Fitting a nanobody to a gamma-glutamylcyclotransferase

A protein surface that mixes oily and charged side chains poses a double problem. A binder has to cover the nonpolar patches while replacing the water it strips from the polar groups beside them. Our site, on gamma-glutamylcyclotransferase from a Rhodobiaceae bacterium, is such a mixture, with prolines, leucines and a tryptophan among arginines and an aspartate.

The target sequence: MKRLYFAYGSNMATQQMRARCPGAQPLGPARLDGWRFYVNRRGTASIKPAAGHCVHGVVWRIAPEHKTTLDHYEGIRLRRYLAREVTLVHARGMLRGFAYVGTHLGEGRPVRAYLEGVVIPAARAWDLPQTYIEELQGWFRVPPVGPAKPRRPGRSWKP

The starting nanobody: EVQLVESGGGLVQAGGSLRLSCAASGSTLRLISSRWYRQAPGKQRELVASISYDGSTDYVDSVKGRFTISRDNAENTLYLQMNSLKPEDTAVYYCWDKYFGEEIYDYWGQGTQVTVSS

Backbone model:
């Protein structure tokens, strides 16, 4: 049975989503109220509950095998992300779907190739609001002591 | 295939009003993120108004308070209500929308002429 998937990170990029989930059908952009975008300590996107805030993204209609593939990429077995049911504002009305919500709430600096190179270009391609794109860009603020250095060389953790 | 057809243009005296329509056909998921553009002779095409998937609207400063963009989902039609028209509003007006399929394409209508006389 097909499901609706709300993407707010790199899976907004059509080329990437098509490669991961061949045949997934886009329903277009949508807004998720009561949540906000944040960059986690790994430097990639997640969302957390936040009254008065919203997240913009893209809705995909996906098959069951696509869900299995996405669970792998989102690290479900490692409990990096969990699937949550969400209600979305769409041009054709309210939609019910799911989103991946990160398990670690700590915020960090974005990986530039990820946020500037993939997420923001995808957000522009889907005509997400300019004020929202500016919110995403705000995650590049330089701290007073400069950018963080990579953690110890040779760590085995991969995304 | 998606087609966009504008109508409602014409000749009007300064201070008058016109209502442009843009009918969309083909896919049932059209008019998700829609815009009106205009192009005066010898000028680049410029954005006039937009309406987003969540219903929010935006306008170029020169038309704020005079133009209103709206969408009728039941009729699959985009509108531009133009009030207090000025000679500098004279242009060909185009509707625009995005096709969200295997690839993303911009779709343009063929345009409708608006001429505002002094």
């Amino acid at each position: 049975m097909k499901r609706l998937y709300f993407a707010y990170g790199s899976n907004m990029a059509t080329q990437q989503m098509r490669a991961r989930c061949p045949g997934a059908q886009p329903l277009g952009p949508a807004r998720l109220d009561g949540w906000r975008f944040y960059v986690n300590r790994r430097g990639t996107a997640s969302i957390k509950p936040a009254a008065g805030h919203c997240v913009h993204g893209v809705v995909w209609r996906i098959a069951p095998e696509h869900k299995t593939t996405l669970d792998h990429y989102e690290g479900i077995r490692l409990r990096r992300y969990l699937a949550r049911e969400v209600t979305l504002v769409h041009a054709r009305g309210m939609l019910r779907g799911f989103a991946y919500v990160g398990t670690h709430l700590g915020e960090g600096r974005p990986v530039r190739a990820y946020l500037e190179g993939v997420v923001i270009p995808a957000a522009r391609a889907w005509d997400l609001p300019q004020t929202y794109i500016e919110e995403l860009q705000g995650w590049f603020r330089v701290p007073p002591v400069g950018p963080a250095k990579p953690r110890r060389p040779g760590r085995s953790w991969k995304p | 295939e998606v087609q966009l057809v504008e109508s409602g243009g014409g000749l009007v005296q300064a201070g008058g009003s016109l209502r442009l329509s843009c009918a969309a056909s083909g896919s049932t998921l059209r008019l998700i993120s829609s815009r009106w553009y205009r192009q005066a002779p010898g000028k680049q095409r410029e954005l006039v108004a937009s309406i987003s998937y969540d219903g929010s609207t935006d306008y170029v400063d020169s038309v704020k308070g005079r133009f209103t963009i709206s969408r009728d989902n039941a009729e699959n039609t985009l509108y531009l209500q133009m009030n207090s028209l000025k000679p500098e509003d004279t242009a060909v007006y185009y509707c625009w929308d995005k096709y969200f399929g295997e690839e993303i394409y911009d779709y343009w209508g063929q345009g409708t002429q608006v001429t505002v006389s002094s």

Every structure here is computed, and every verdict on binding comes from assessing those models rather than from measurement. Residues are numbered sequentially along each chain, not by an antibody scheme. Mutations are always in the binder, and each round modifies the best design so far, called the reference.

Problem: Binder Tyr53, in CDR2, rests against target Pro29, Ala30, His56, Leu128 and Pro129, and hydrogen-bonds to His56 and, backbone to backbone, Ala91. Is p.Tyr53Ser predicted to strengthen or weaken binding?

Solution: Predicted to weaken it. The variant finds no reliable pose. Serine keeps a hydroxyl, but probably cannot supply the ring's reach or packing surface.

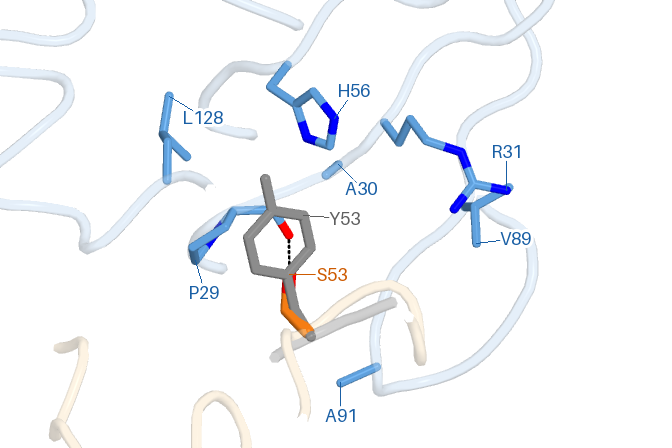
p.Tyr53Ser near target Pro29, Ala30, Arg31 and His56, with the old side chain gray, the new one orange and target residues blue. In every panel, a dashed line is a polar contact in that particular model; the text follows the consensus of the predictions, so the two can differ.

Problem: Neither Leu31 in the binder's CDR1 nor Asp106 in its CDR3 touches the target consistently. Are p.Leu31Phe and p.Asp106Glu together deleterious to predicted binding?

Solution: No, they are advantageous, and this becomes the reference. Neither new residue makes steady contact, so the effect is presumably indirect. Binder Tyr53 leaves target Leu128 and Pro129, packs against Arg31, and gains hydrogen bonds to the Ala30 and Arg31 backbone.

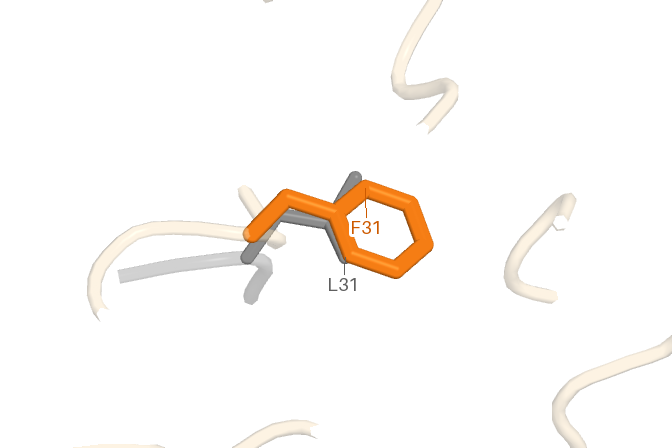
p.Leu31Phe, with the old binder overlaid on the new pose and no target residue close enough to draw.

Problem: Binder Ser52 in CDR2 lies against target Pro129, and Phe100 in CDR3 against target Pro29 and Trp126. Quick check on p.Ser52Gln with p.Phe100Asp: predicted gain, loss or wash?

Solution: Loss. Gln52 still meets Pro129, while Asp100 sits against target Pro26 and Trp126. A carboxylate on that nonpolar patch plausibly costs hydration for little return, though the glutamine may share the blame.

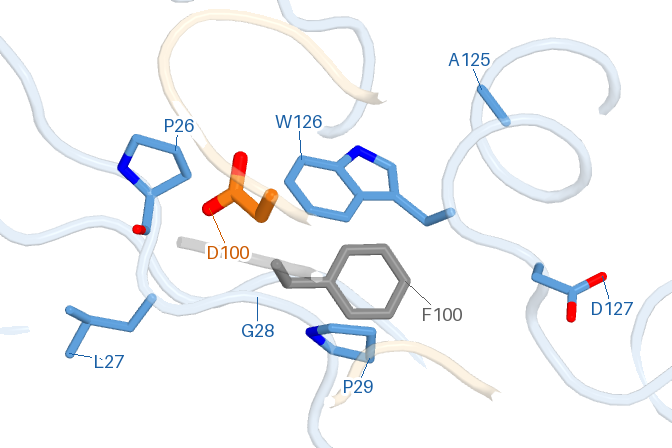
p.Phe100Asp near target Pro26, Pro29 and Trp126.

Problem: Binder Arg35 in CDR1 forms a salt bridge with target Asp127, and binder Glu103 in CDR3 forms one with target Arg18. Do p.Arg35Lys and p.Glu103Gln strengthen or weaken predicted binding?

Solution: They weaken it. Both bridges vanish, and neither replacement keeps a steady contact. Lysine retains the charge but lacks arginine's broad, forked tip, and glutamine retains the shape without the charge. Either loss could be responsible.

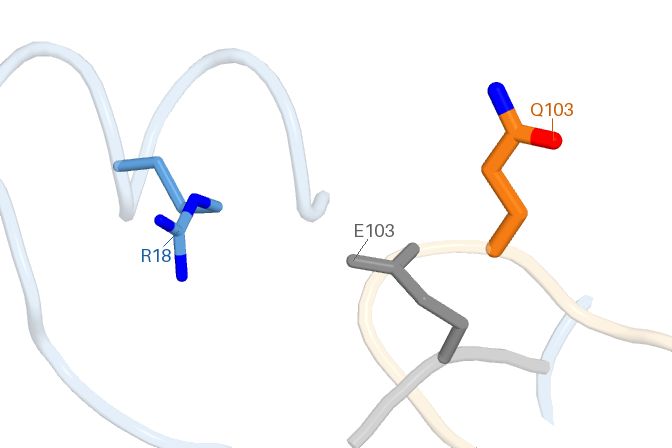
p.Glu103Gln near target Arg18.

Problem: Binder Asp58, in CDR2, only grazes target Gln130. Is p.Asp58Asn expected to harm binding?

Solution: No, it is predicted to help, and it joins the reference. Asn58 packs against Gln130. A neutral amide is likely easier to settle beside a glutamine than a charge of much the same size.

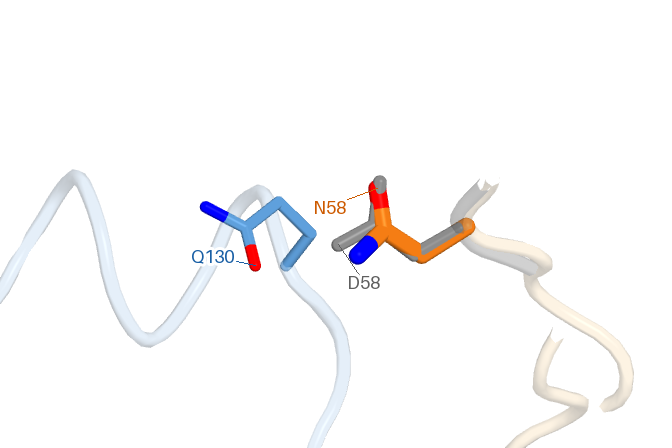
p.Asp58Asn near target Gln130, with the old binder overlaid on the new pose.

Problem: Binder Tyr53 now contacts target Pro29, Ala30, Arg31 and His56, with hydrogen bonds to His56 and the backbone of Ala30 and Arg31. For p.Tyr53Gln, is the forecast gain, loss or wash?

Solution: A large loss, with no dependable pose. Glutamine can hydrogen-bond and reaches farther than serine, but apparently cannot replace a flat, rigid ring.

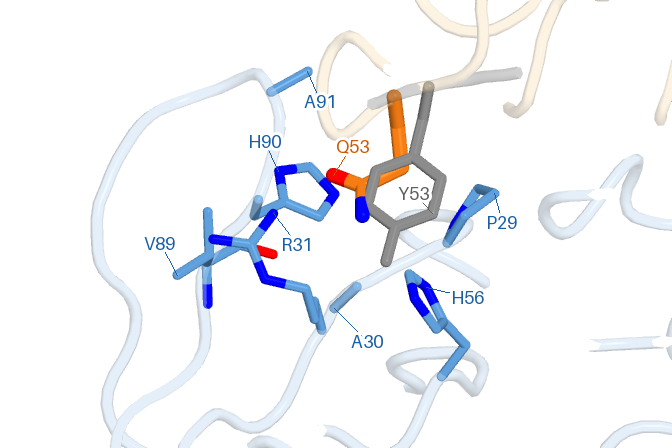
p.Tyr53Gln near target Pro29, Ala30, Arg31 and His56.

Problem: Binder Ser33, in CDR1, hydrogen-bonds to target Asp127. Is p.Ser33Asp predicted to strengthen or weaken binding?

Solution: Predicted to weaken it greatly, and the model cannot place the binder with confidence. The likely cause is that a small hydrogen-bond donor gives way to a negative charge that repels Asp127.

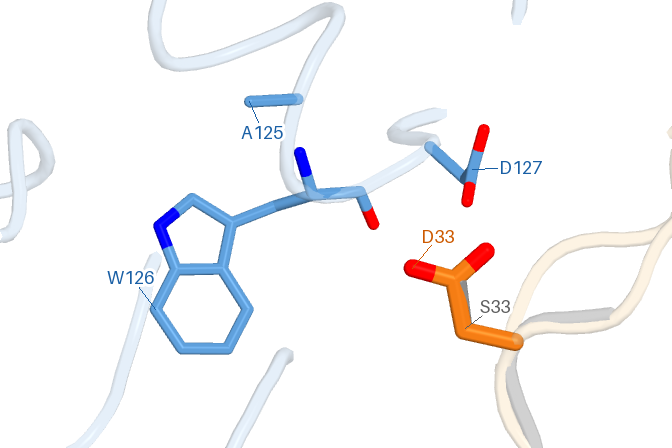
p.Ser33Asp near target Ala125, Trp126 and Asp127, with the variant overlaid on the earlier design's pose.

Problem: Binder Glu106 has no lasting contact with the target. Is the reversion p.Glu106Asp deleterious in the model?

Solution: No, it is neutral, and the reference keeps Glu106. Aspartate makes no steady contact either. This suggests that the second round's gain owes more to binder Phe31.

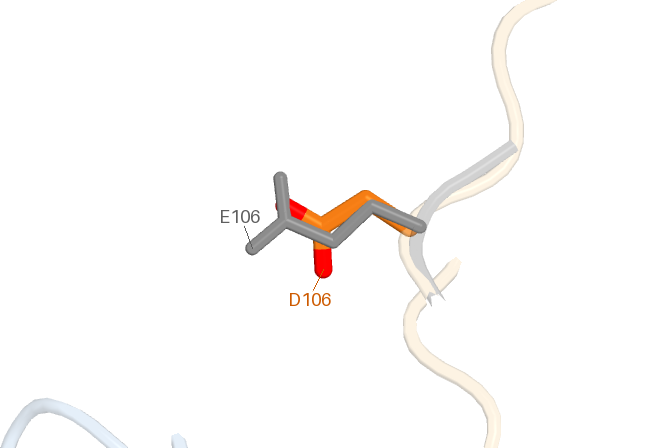
p.Glu106Asp, with the old binder overlaid on the new pose and no target residue close enough to draw.

Problem: Binder Asp54 in CDR2 brushes target Arg31, His56 and Pro129, while binder Phe100 rests on target Pro29 and Trp126. Quick check on p.Asp54Tyr with p.Phe100Leu: predicted gain, loss or wash?

Solution: A large loss. Tyr54 packs against all three neighbors and Leu100 against target Pro26, Leu27 and Trp126, but the pose shifts. Binder Tyr53 loses its packing on target His56, and binder Arg30 nears the like-charged target Arg92. The new contacts may come at the expense of better ones, though neither mutation is tested alone.

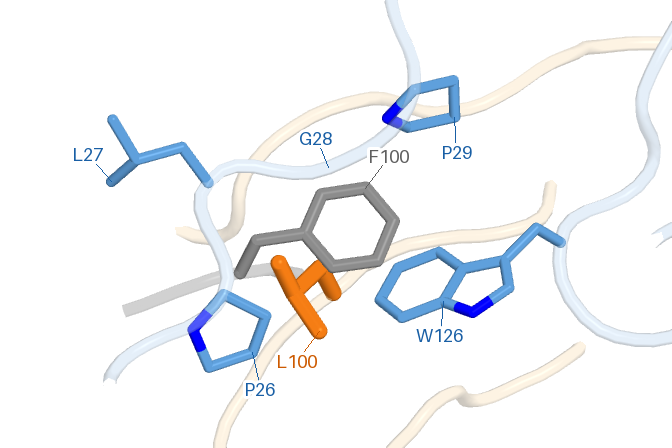
p.Phe100Leu near target Pro26, Leu27, Pro29 and Trp126.

Problem: Binder Ser33 still offers its hydroxyl to target Asp127. Should we expect p.Ser33Lys to strengthen or weaken binding?

Solution: It is predicted to weaken it. Lys33 forms a salt bridge with Asp127 and hydrogen-bonds to its backbone, but the pose moves. Binder Arg35 loses its own bridge to Asp127, and Tyr53 its bonds to the target's Ala30 and Arg31 backbone. With both charges faring worse, this position seems to suit something small and neutral.

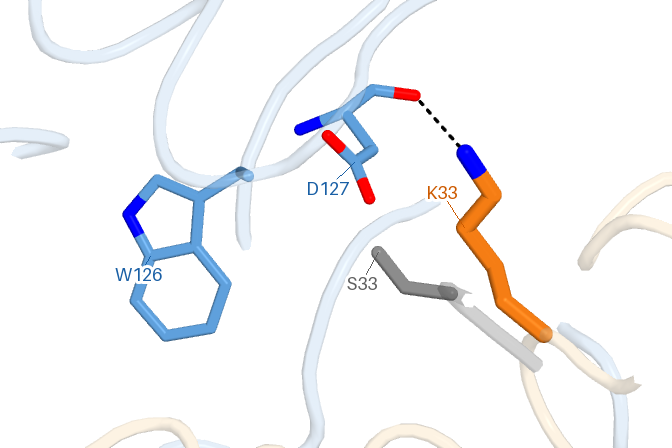
p.Ser33Lys near target Trp126 and Asp127.

Problem: Binder Leu29 in CDR1 makes no steady target contact, and binder Ser52 touches target Pro129. Are p.Leu29Lys and p.Ser52Asp deleterious to predicted binding?

Solution: Yes. Lys29 finds no regular partner, and Asp52 only skims Pro129. The aspartate may be uncomfortable near target Asp127, or the lysine may unsettle CDR1; this round cannot separate the two.

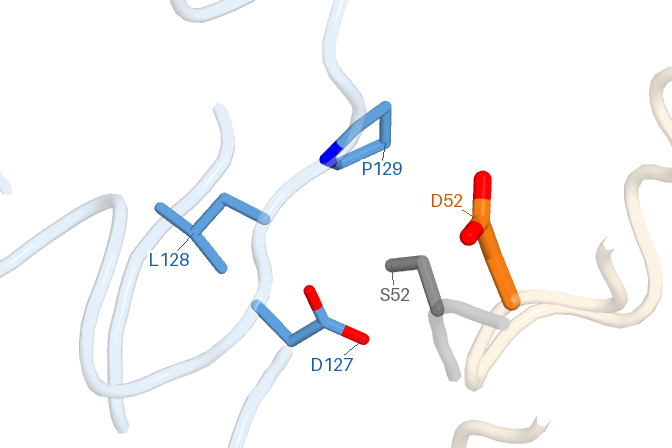
p.Ser52Asp near target Asp127, Leu128 and Pro129.

Problem: Binder Leu29 and Phe31, both in CDR1, lack persistent contact with the target. For p.Leu29Ile with p.Phe31Tyr, is the forecast gain, loss or wash?

Solution: A large gain, and the pair enters the reference. Neither new residue holds a target contact. Elsewhere, binder Ile32 trades target Ala91 for Trp126, and Tyr53 trades packing on target Arg31 for Leu128. Binder Phe100 leaves target Pro29, and binder Arg30 approaches target Arg92 despite their like charges. A reshaped CDR1 is plausible, but the contacts do not explain so large an improvement.

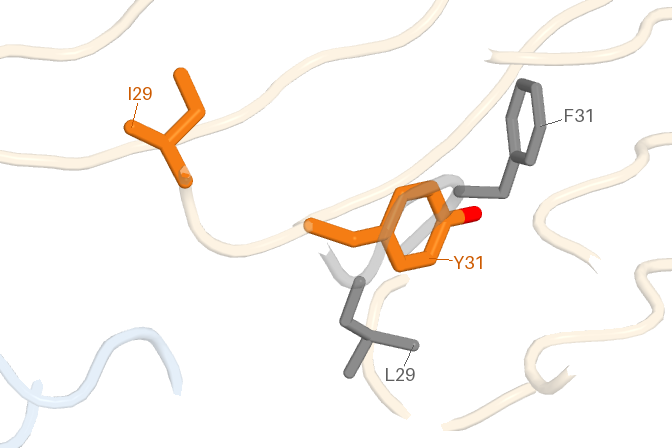
p.Leu29Ile and p.Phe31Tyr, with the old binder overlaid on the new pose and no target residue close enough to draw.

Problem: Binder Tyr53 now spans target Pro29, Ala30, His56, Leu128 and Pro129, still hydrogen-bonding to His56 and the Ala30 and Arg31 backbone. Is p.Tyr53Gly predicted to strengthen or weaken binding?

Solution: Predicted to weaken it sharply. Gly53 keeps no steady contact, and neighboring Asp54 loses a salt bridge to target Arg31. Binder Lys98 gains one to target Asp127, which evidently cannot make up for the missing ring.

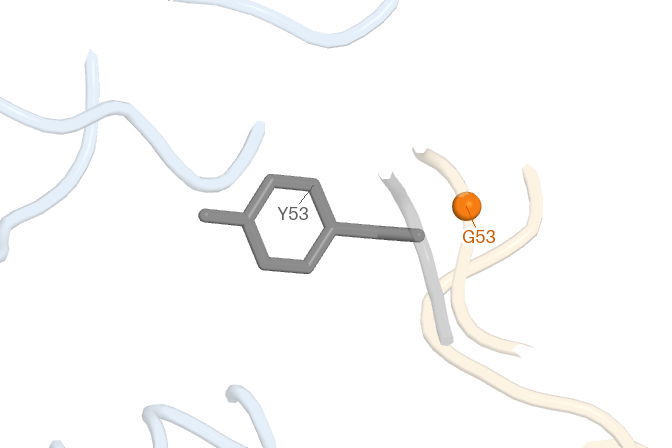
p.Tyr53Gly, with the old binder overlaid on the new pose and no target residue close enough to draw.

Problem: Binder Tyr53 has those same contacts, and Lys98 in CDR3 hydrogen-bonds to the backbone of target Arg124 and Ala125. Are p.Tyr53Trp and p.Lys98Ile together expected to harm binding?

Solution: Yes, severely, and no trustworthy pose emerges. Tryptophan is bulkier than tyrosine and lacks its hydroxyl, while isoleucine's side chain cannot donate hydrogen bonds. Either could account for the result.

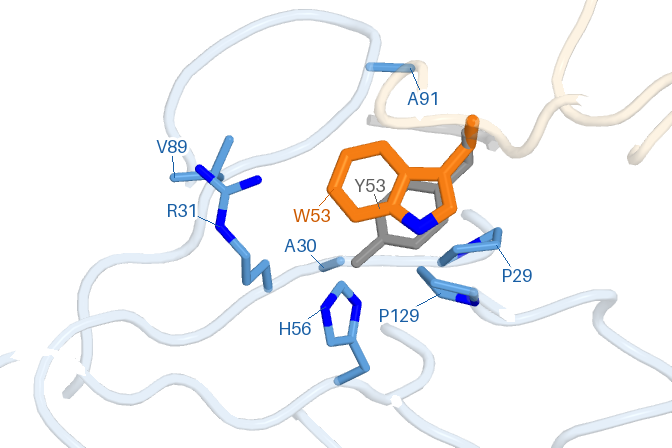
p.Tyr53Trp near target Pro29, Ala30, Arg31 and His56.

Problem: Binder Lys98 again starts out bonded to the backbone of target Arg124 and Ala125. Quick check on p.Lys98Trp alone: predicted gain, loss or wash?

Solution: A large loss. Trp98 packs against target Trp126, but the lysine's hydrogen bonds are gone, and binder Ile32 loses its contact with Trp126. Those backbone carbonyls probably suit a flexible, positive donor better than a hydrophobic group, which would also fit the isoleucine result.

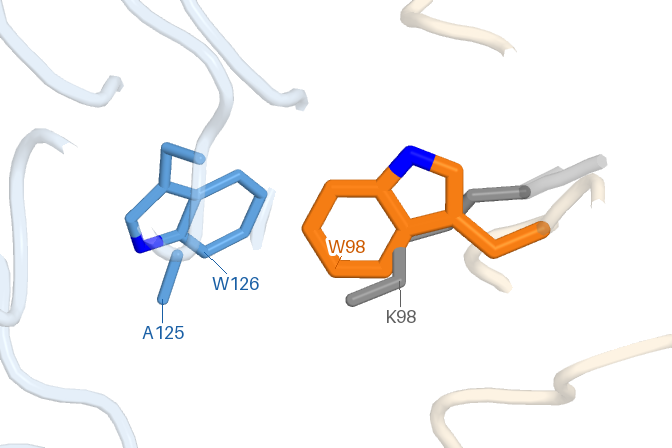
p.Lys98Trp near target Ala125 and Trp126, with the old binder overlaid on the new pose.

The best design overall is the reference from round twelve, carrying p.Leu29Ile, p.Leu31Tyr, p.Asp58Asn and p.Asp106Glu relative to the start. Its interface is modelled with confidence, and its predicted binding is far better than the starting nanobody's.

Its sequence: EVQLVESGGGLVQAGGSLRLSCAASGSTIRYISSRWYRQAPGKQRELVASISYDGSTNYVDSVKGRFTISRDNAENTLYLQMNSLKPEDTAVYYCWDKYFGEEIYEYWGQGTQVTVSS

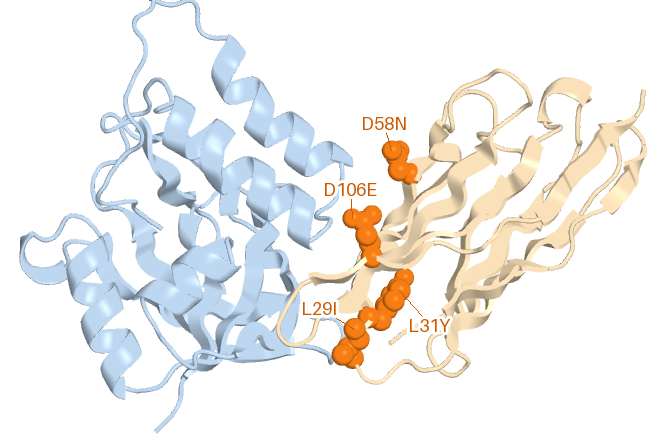
The whole final complex, with the target pale blue, the binder pale orange and side chains that differ from the start as orange spheres.

So what does this target want? The predictions favor tyrosine at binder position 53, its ring among target Pro29, His56, Leu128 and Pro129 and its hydroxyl available for hydrogen bonding. Around target Asp127 they favor a small, neutral Ser33 alongside Arg35, with Lys98 reaching the nearby backbone. Binder Phe100, Ile32 and Ile104 supply nonpolar cover for target Trp126, while binder Asp54 and Glu103 pair with target Arg31 and Arg18. The evidence for Arg35, Asp54, Phe100 and Glu103 comes from paired mutations, and Ile32 and Ile104 are untested.

The models also prefer a neutral amide at binder position 58, and Ile29 with Tyr31 in CDR1, although that pair makes no steady target contact. They argue against shrinking Tyr53, charging position 33, making position 98 hydrophobic, or adding a contact that pulls the established ones apart.